Mutating an antibody Fv against a Hadesarchaea exosome protein

The target was an exosome protein from a Hadesarchaea archaeon, possibly a single domain of it: MRPPLREVTVRVLVHATEDENKIMGALKNFLPSKIRVERVELEGHYGNPLVLLKARVRGKEVEEVLSFLLDRIENLASLFPKFERHLDKEGNLYLRLDKQEACGGRWVLKEGDEVIHLTLKGGGLKKRELLEFLRTKGGKWKGSGEDT

The starting antibody Fv had these variable domains: VH: DVQLQESGPSLVKPSQTLSLTCSVTGDSVSFYIWSWIRKFPGNRLEYMGYVANDEKTYYNPSLKSRISITRDTSKNQYYLDLNSVTTEDTATYYCANYNLDYWGQGTLVTVSA VL: DIVLTQSPATLSVTPGNSVSLSCRASQSVRSSLHWYQQKSHESPRLLIKYGSLRASGIPSRFRGRGRGTRFRLSINSVETEDFGMYFCQQGRSFPFTFGGGTKLEIK

Predicted structure:
């Protein structure tokens, strides 16, 4: 069976004033236990310290991450209007999760810079097929009690 | 990888507070959402509650006035306090992460006069 | 609270044969239904996540299916180490709840 996605990449910037362990924890509750989180030390524009946390999920673990996201994202339906805006030319889907909500175990899409960046790389589905996949498997999208 | 071990008393008297510790090794307690689950005689499991990464807590409504879950990152531990116990609180208590893929070995707590 | 009803309560099987266990939810849990095995004197062991995804290290003879309110766990060619209790658990709506269990025993 061909997966709807072949890869998920995760990136989040940690500012010097933030608790890196809380943000690492949010990633570890989201990612399968086999997936290593890479830590990269950076400097900002003015020399301020930053940390980039990143991970890549490929293979069998993609379906697990996707199942988690579809189950736990509270406002997944917010993507469906103007869905094409969240895709690049290659059909990769970009999601932004509220960084602070994730530290509390809540998974909320939001705009802006204080987010966990997800890139969901396509496995061959067309835009319309990907949207339908999300609508039929995504959290709060409308459906009966039998198959939502 | 991550390992969990419950510790605390095996016998508690009615009306007292049941206090258990979960010791975490292999990773930081700050990296996970942590749960307590108990199994009653007769194989009934109950999800008691959890403490999130930001230390907010969520308790089963059946226990909300009696339960407290806390953590101590310096000791790499998290805790259960269950107040005003009765014999109906006799159970095997498990610590576990939120996703329930890491479990402690369980500790039997008997509530008896 | 979402009530999970497991059936049958006890299932007797000769090793080598296949079985199917049922879990029904009182309202939709979408795909947030997980299966655990518990043998005597052991902690629960996660078998199946999200209705159908085998946890790490779980043999392929364990297969989960279902969504919404109706779920099944199948064990093809039961082995002697498979005997014990099996629980379903929903992670959709807090408080999370468990089914009453199915005991798998030797016939």
């Amino acid at each position: 069976m061909r997966p709807p996605l072949r890869e998920v990449t995760v990136r989040v910037l940690v500012h010097a004033t933030e608790d890196e362990n809380k943000i690492m924890g949010a990633l570890k509750n989201f990612l399968p236990s086999k997936i290593r989180v890479e830590r990269v030390e950076l400097e900002g524009h003015y020399g301020n310290p930053l940390v980039l946390l990143k991970a890549r999920v490929r293979g069998k673990e993609v379906e697990e991450v996707l199942s988690f996201l579809l189950d736990r994202i509270e406002n997944l339906a917010s993507l469906f209007p103007k869905f094409e805006r969240h895709l690049d030319k290659e059909g990769n889907l970009y999601l932004r999760l509220d960084k602070q909500e994730a530290c509390g175990g809540r998974w909320v899409l939001k705009e802006g810079d204080e987010v966990i960046h997800l890139t969901l790389k396509g496995g061959g589905l067309k835009k319309r097929e990907l949207l339908e996949f999300l609508r039929t498997k995504g959290g709060k999208w409308k459906g009966s009690g039998e198959d939502t | 990888d991550v390992q969990l071990q419950e510790s605390g008393p095996s016998l508690v008297k009615p009306s007292q507070t049941l206090s258990l510790t979960c010791s975490v090794t292999g990773d930081s307690v700050s990296f996970y959402i942590w749960s307590w689950i108990r199994k009653f005689p007769g194989n009934r499991l109950e999800y008691m509650g959890y403490v999130a990464n930001d230390e907010k807590t969520y308790y089963n409504p059946s226990l909300k006035s009696r339960i407290s879950i806390t953590r101590d990152t310096s000791k790499n531990q998290y805790y259960l306090d269950l107040n005003s116990v009765t014999t109906e609180d006799t159970a095997t208590y498990y610590c576990a992460n939120y996703n329930l893929d890491y479990w402690g070995q369980g500790t039997l707590v008997t509530v008896s006069a | 609270d979402i009530v999970l009803t497991q059936s049958p309560a006890t299932l007797s099987v000769t090793p080598g044969n296949s079985v199917s266990l049922s879990c029904r939810a009182s309202q939709s849990v979408r795909s947030s239904l997980h299966w655990y095995q518990q043998k005597s004197h052991e902690s629960p062991r996660l078998l199946i996540k999200y209705g159908s995804l085998r946890a790490s290290g779980i043999p392929s003879r364990f297969r989960g299916r279902g969504r919404g309110t109706r779920f099944r766990l199948s064990i093809n060619s039961v082995e002697t180490e498979d005997f014990g209790m099996y629980f379903c658990q929903q992670g959709r709506s807090f408080p999370f709840t468990f089914g009453g269990g199915t005991k798998l025993e030797i016939k």

Residues are numbered sequentially along each chain, not by an antibody scheme. Antibody residues are marked HC (heavy chain) or LC (light chain), and unmarked residues belong to the target. All structures and changes in binding described here were computed, and none was measured.

In the starting model, the HC lay against a helical stretch from N21 to N29 and against C103 and G104. The LC covered another helical stretch, from E63 to D71, and HC CDR3 reached the neighboring R72. Each variant was built on the running best and compared with it.

The first variant combined HC N53L and LC R30N. HC N53 had rested on G25 and C103 and hydrogen-bonded to N29, while LC R30 only grazed G138. The pair was predicted to be beneficial and became the running best. HC L53 lay against G25, A26 and C103, with a backbone hydrogen bond to C103, and LC N30 sat loosely near D71 and K137. Leucine plausibly suited this patch of small residues, although neither mutation was tested alone.

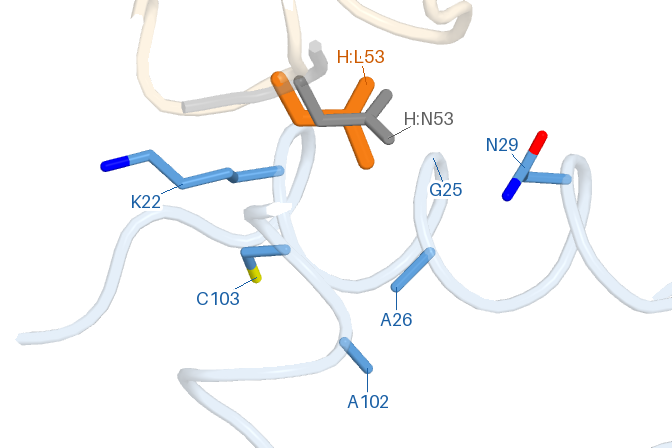
HC N53L near target G25, A26, N29 and C103, with the old side chain in gray, the new one in orange and target residues in blue. Dashes in these pictures mark polar contacts in a single prediction; a bond that most other predictions lack is treated as absent in the text.

Next came HC Y32R with HC L53I. HC Y32 now only brushed K28, and HC L53 held its new contacts with G25, A26 and C103. The calculation disfavored this variant. HC I53 kept those contacts and added K22, but HC R32 hardly engaged the target, and HC F31 slipped off M24 and K28. That shift, or a positive charge placed near K28, may have been responsible.

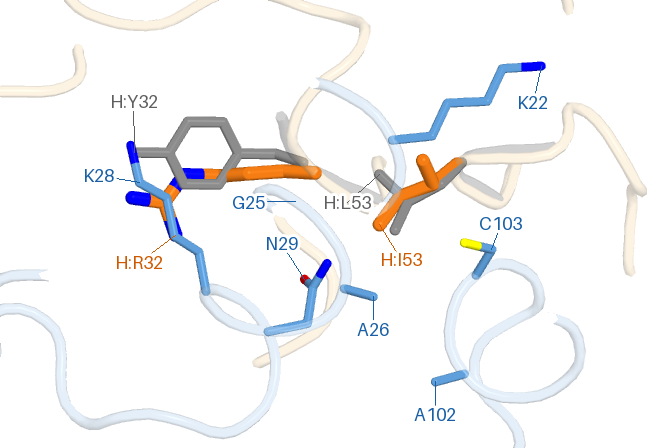
HC L53I and HC Y32R with target K22, G25, A26, K28, N29 and C103.

HC D54S was then paired with HC Y98H. HC D54 had a backbone hydrogen bond to C103, and HC Y98 both leaned on and hydrogen-bonded to R72. The result was a large predicted loss. HC S54 preserved the backbone bond, whereas HC H98 nearly lost touch with R72. The cost could not be assigned to either mutation.

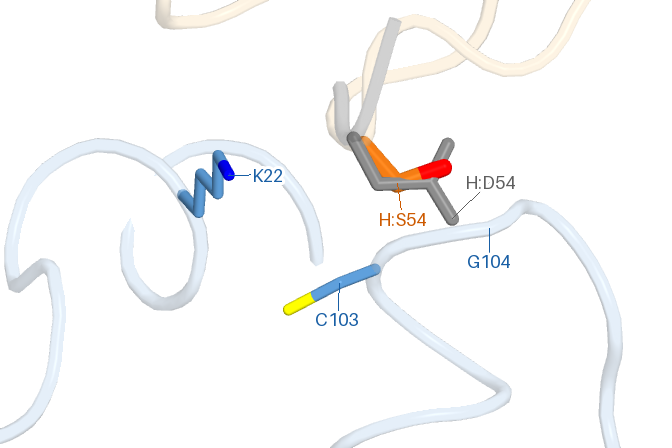
HC D54S beside target K22, C103 and G104.

HC Y98L replaced the same tyrosine, the partner of R72, on its own. It was predicted to be neutral and was not kept. The leucine made little contact with R72, which suggested that the tyrosine's hydrogen bond was dispensable, and that its loss alone did not explain the previous result.

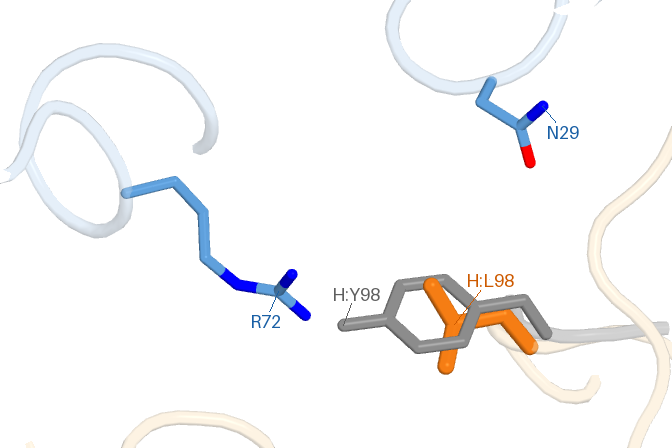
HC Y98L with target N29 and R72.

LC S32R, LC Y50F and LC G91N were introduced together. LC S32 had hydrogen-bonded to D71, and the backbone of LC G91 to R72. LC Y50 had covered E64, S67 and F68, with a backbone hydrogen bond to K142. This combination was predicted to be severely damaging. No reliable bound arrangement emerged, so there were no new contacts to interpret. Crowding or charge repulsion near R72 was one possible cause.

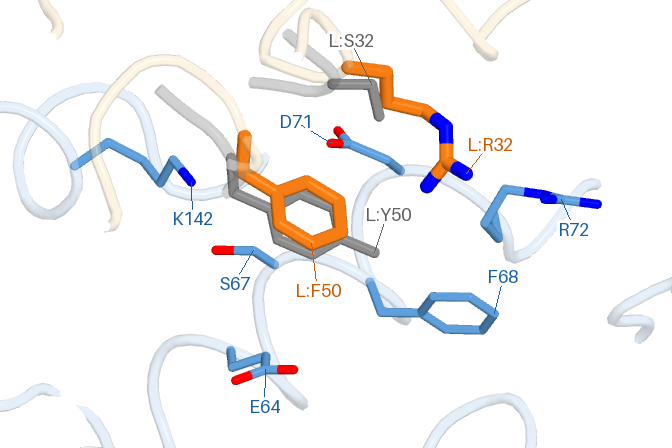
LC Y50F and LC S32R with target E64, S67, F68, D71, R72 and K142.

HC Y98W exchanged the tyrosine contacting R72 for a larger ring system. The calculation favored it, and it joined the running best. Tryptophan made no hydrogen bond to R72, but lay against both R72 and F68. Since leucine had been neutral here, the advantage probably came from a broad aromatic surface that could reach F68.

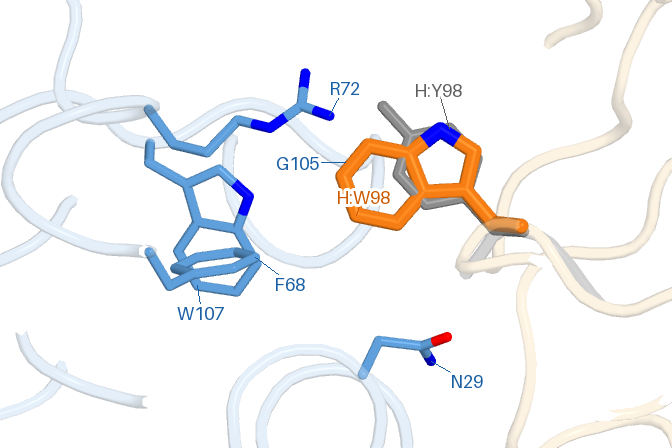
HC Y98W among target N29, F68, R72, G105 and W107.

HC D54H changed the aspartate whose backbone bonded to C103. It was predicted to be deleterious. Histidine touched K22, C103 and G104, but the backbone hydrogen bond disappeared. The bulkier ring may have displaced the loop, showing how a residue can touch more of the target without improving predicted binding.

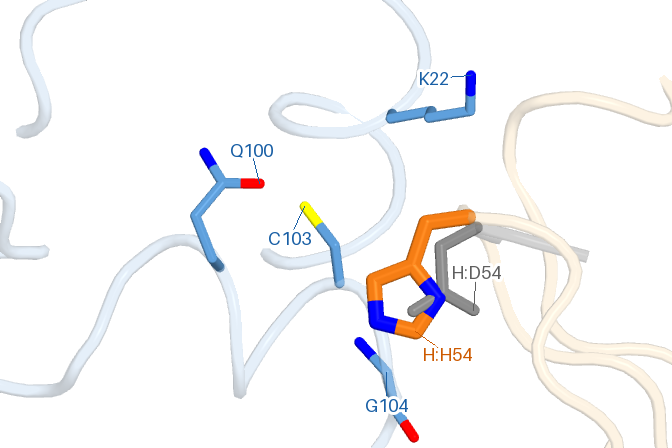
HC D54H near target K22, Q100, C103 and G104.

LC S32D put a negative charge on the position that hydrogen-bonded to D71. This gave a predicted gain and was carried forward. LC D32 formed a salt bridge with R72 and a backbone hydrogen bond to D71. Meanwhile, LC N30 engaged D71 and K137, and HC W98 traded R72 for W107. The salt bridge and these adjustments apparently outweighed the repulsion between two nearby aspartates.

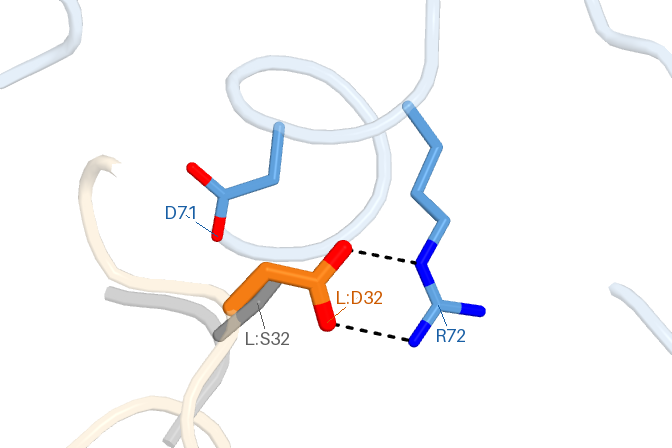
LC S32D beside target D71 and R72.

The next variant carried HC D27L, HC I33L and LC L53M. HC D27 had a salt bridge with K28, HC I33 had packing and a backbone hydrogen bond with N29, and LC L53 rested on E63 and E64. The calculation strongly disfavored the set. LC M53 kept the same partners, but HC L27 made no lasting contact and HC L33 lost the hydrogen bond. HC W98 also left W107. These losses may have added up, though their separate costs were unknown.

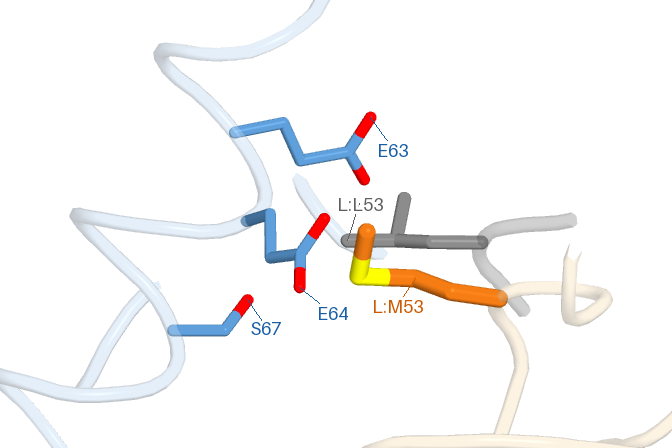
LC L53M with target E63, E64 and S67.

LC S52D altered a serine with no persistent target contact. The change was predicted to be tolerated, without benefit, and the running best stood. The aspartate did form a salt bridge with K142. At the rim of an interface, such a pair may only repay the cost of pulling both charges away from water.

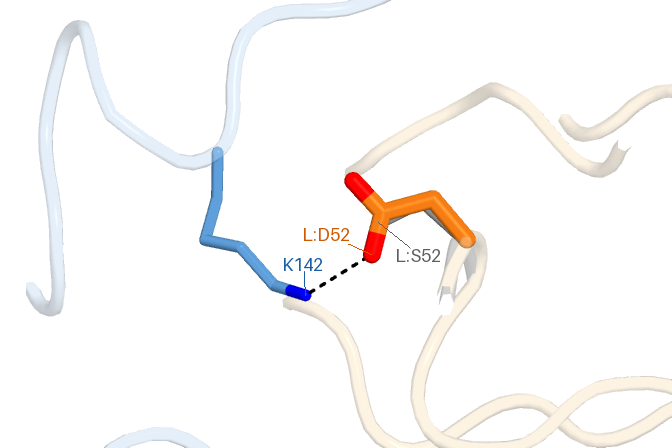
LC S52D and target K142.

HC Y102W was tried with LC K49A. HC Y102 only skimmed S33, while the framework residue LC K49 lay against E64 and formed a salt bridge with it. A large loss was predicted. HC W102 remained peripheral, LC A49 no longer reached the target, and LC N30 and LC D32 lost hydrogen bonds to D71. Removing the lysine was the likelier cause, although it was not isolated.

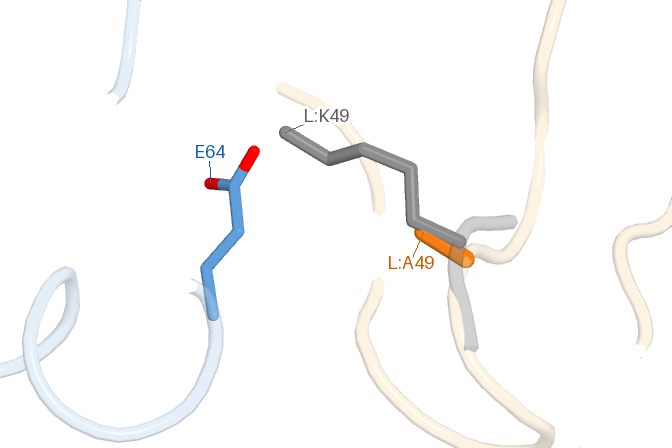
LC K49A and target E64.

HC F31L, HC D54N and LC Y50F formed another variant. HC F31 had contacted N21, M24 and K28, with a backbone hydrogen bond to N29. HC D54 by now only grazed K22, C103 and G104, and LC Y50 covered E64, S67 and F68. The three together were predicted to be advantageous and entered the running best. HC L31 kept the packing but not the hydrogen bond, HC N54 restored the backbone bond to C103, and LC F50 spanned S67, F68, D71 and R72. HC S30 gained a hydrogen bond to N21, while HC D27 lost its salt bridge. No single mutation could be credited, but LC Y50F, part of an earlier predicted loss, was evidently acceptable in this setting.

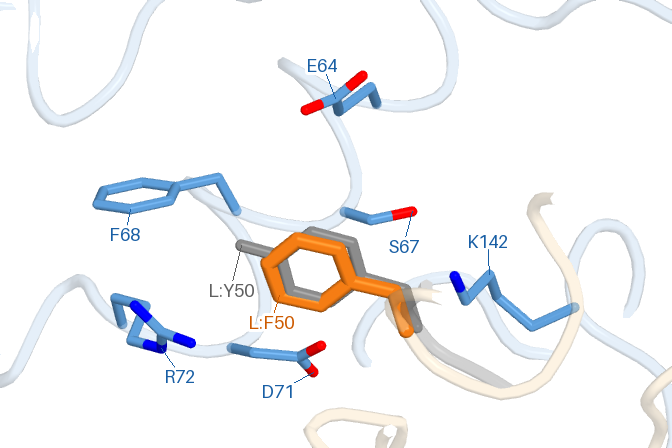
LC Y50F with target E64, S67, F68, D71, R72 and K142.

LC S52R placed a positive charge on the serine that still lacked a steady partner. The predicted effect was neutral, and the mutation was left out. Arginine rested on W141, while HC W98 lost a contact with G105. With neither charge making a difference, this position seemed to contribute little.

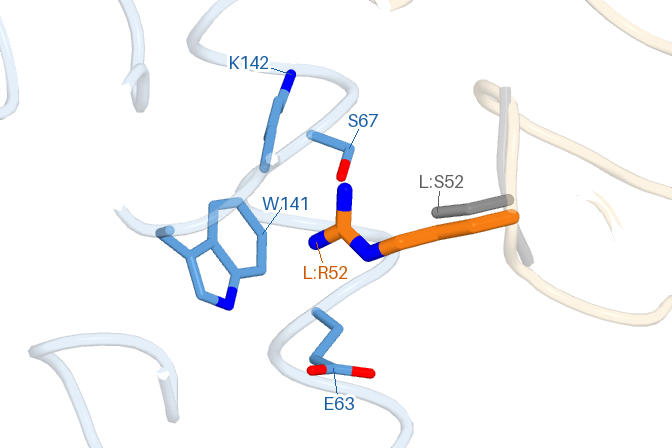
LC S52R near target E63, S67, W141 and K142.

HC Y58H was combined with LC N30Q and LC D32Y. HC Y58 had lightly touched G104 and R106. LC N30 had hydrogen-bonded to D71 and the K137 backbone, and LC D32 had bonded to D71 and formed the salt bridge with R72. The variant was predicted to be strongly deleterious. HC H58 stayed marginal, LC Q30 kept only packing against K137, and LC Y32 replaced the salt bridge with a hydrogen bond. Both LC residues lost their bonds to D71, and LC F50 withdrew from D71 and R72. The larger side chains probably disrupted a closely fitted polar network.

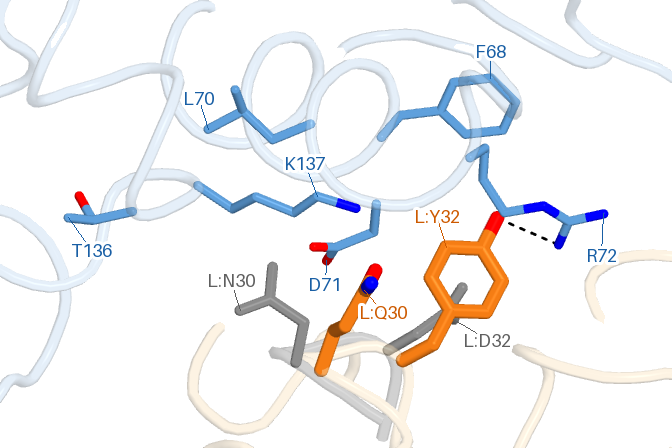
LC D32Y and LC N30Q with target F68, D71, R72 and K137.

The overall best design carried HC F31L, HC N53L, HC D54N, HC Y98W, LC R30N, LC S32D and LC Y50F. It had a confidently modelled interface and a large predicted gain over the start. Its sequences were: VH: DVQLQESGPSLVKPSQTLSLTCSVTGDSVSLYIWSWIRKFPGNRLEYMGYVALNEKTYYNPSLKSRISITRDTSKNQYYLDLNSVTTEDTATYYCANWNLDYWGQGTLVTVSA VL: DIVLTQSPATLSVTPGNSVSLSCRASQSVNSDLHWYQQKSHESPRLLIKFGSLRASGIPSRFRGRGRGTRFRLSINSVETEDFGMYFCQQGRSFPFTFGGGTKLEIK

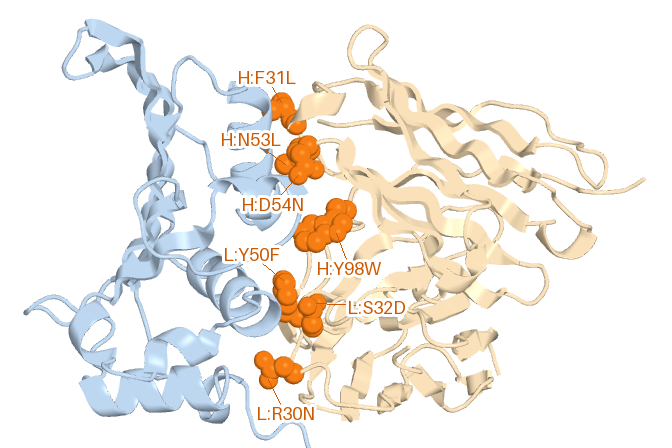
The final complex, with the target in pale blue, the antibody in pale orange and the mutated side chains as orange spheres.

For this target, the predictions favored short polar side chains around D71 and R72: aspartate at LC 32 to pair with R72, and asparagine at LC 30 to bridge D71 and K137. They also favored tryptophan at HC 98, against F68 and W107. These choices at LC 32 and HC 98 had the clearest support, because each was tested alone. The best model also used phenylalanine at LC 50 over F68, lysine at LC 49 against E64, and leucines at HC 31 and HC 53 along the N21 to K28 stretch. HC I33 and HC N99 met N29, and a compact asparagine at HC 54 bonded through its backbone to C103.

The predictions argued against histidine at HC 54 and, less certainly because they came in combinations, against bulky residues at LC 32 and removal of the LC 49 lysine. An added rim contact from LC 52, even a salt bridge, brought no predicted benefit.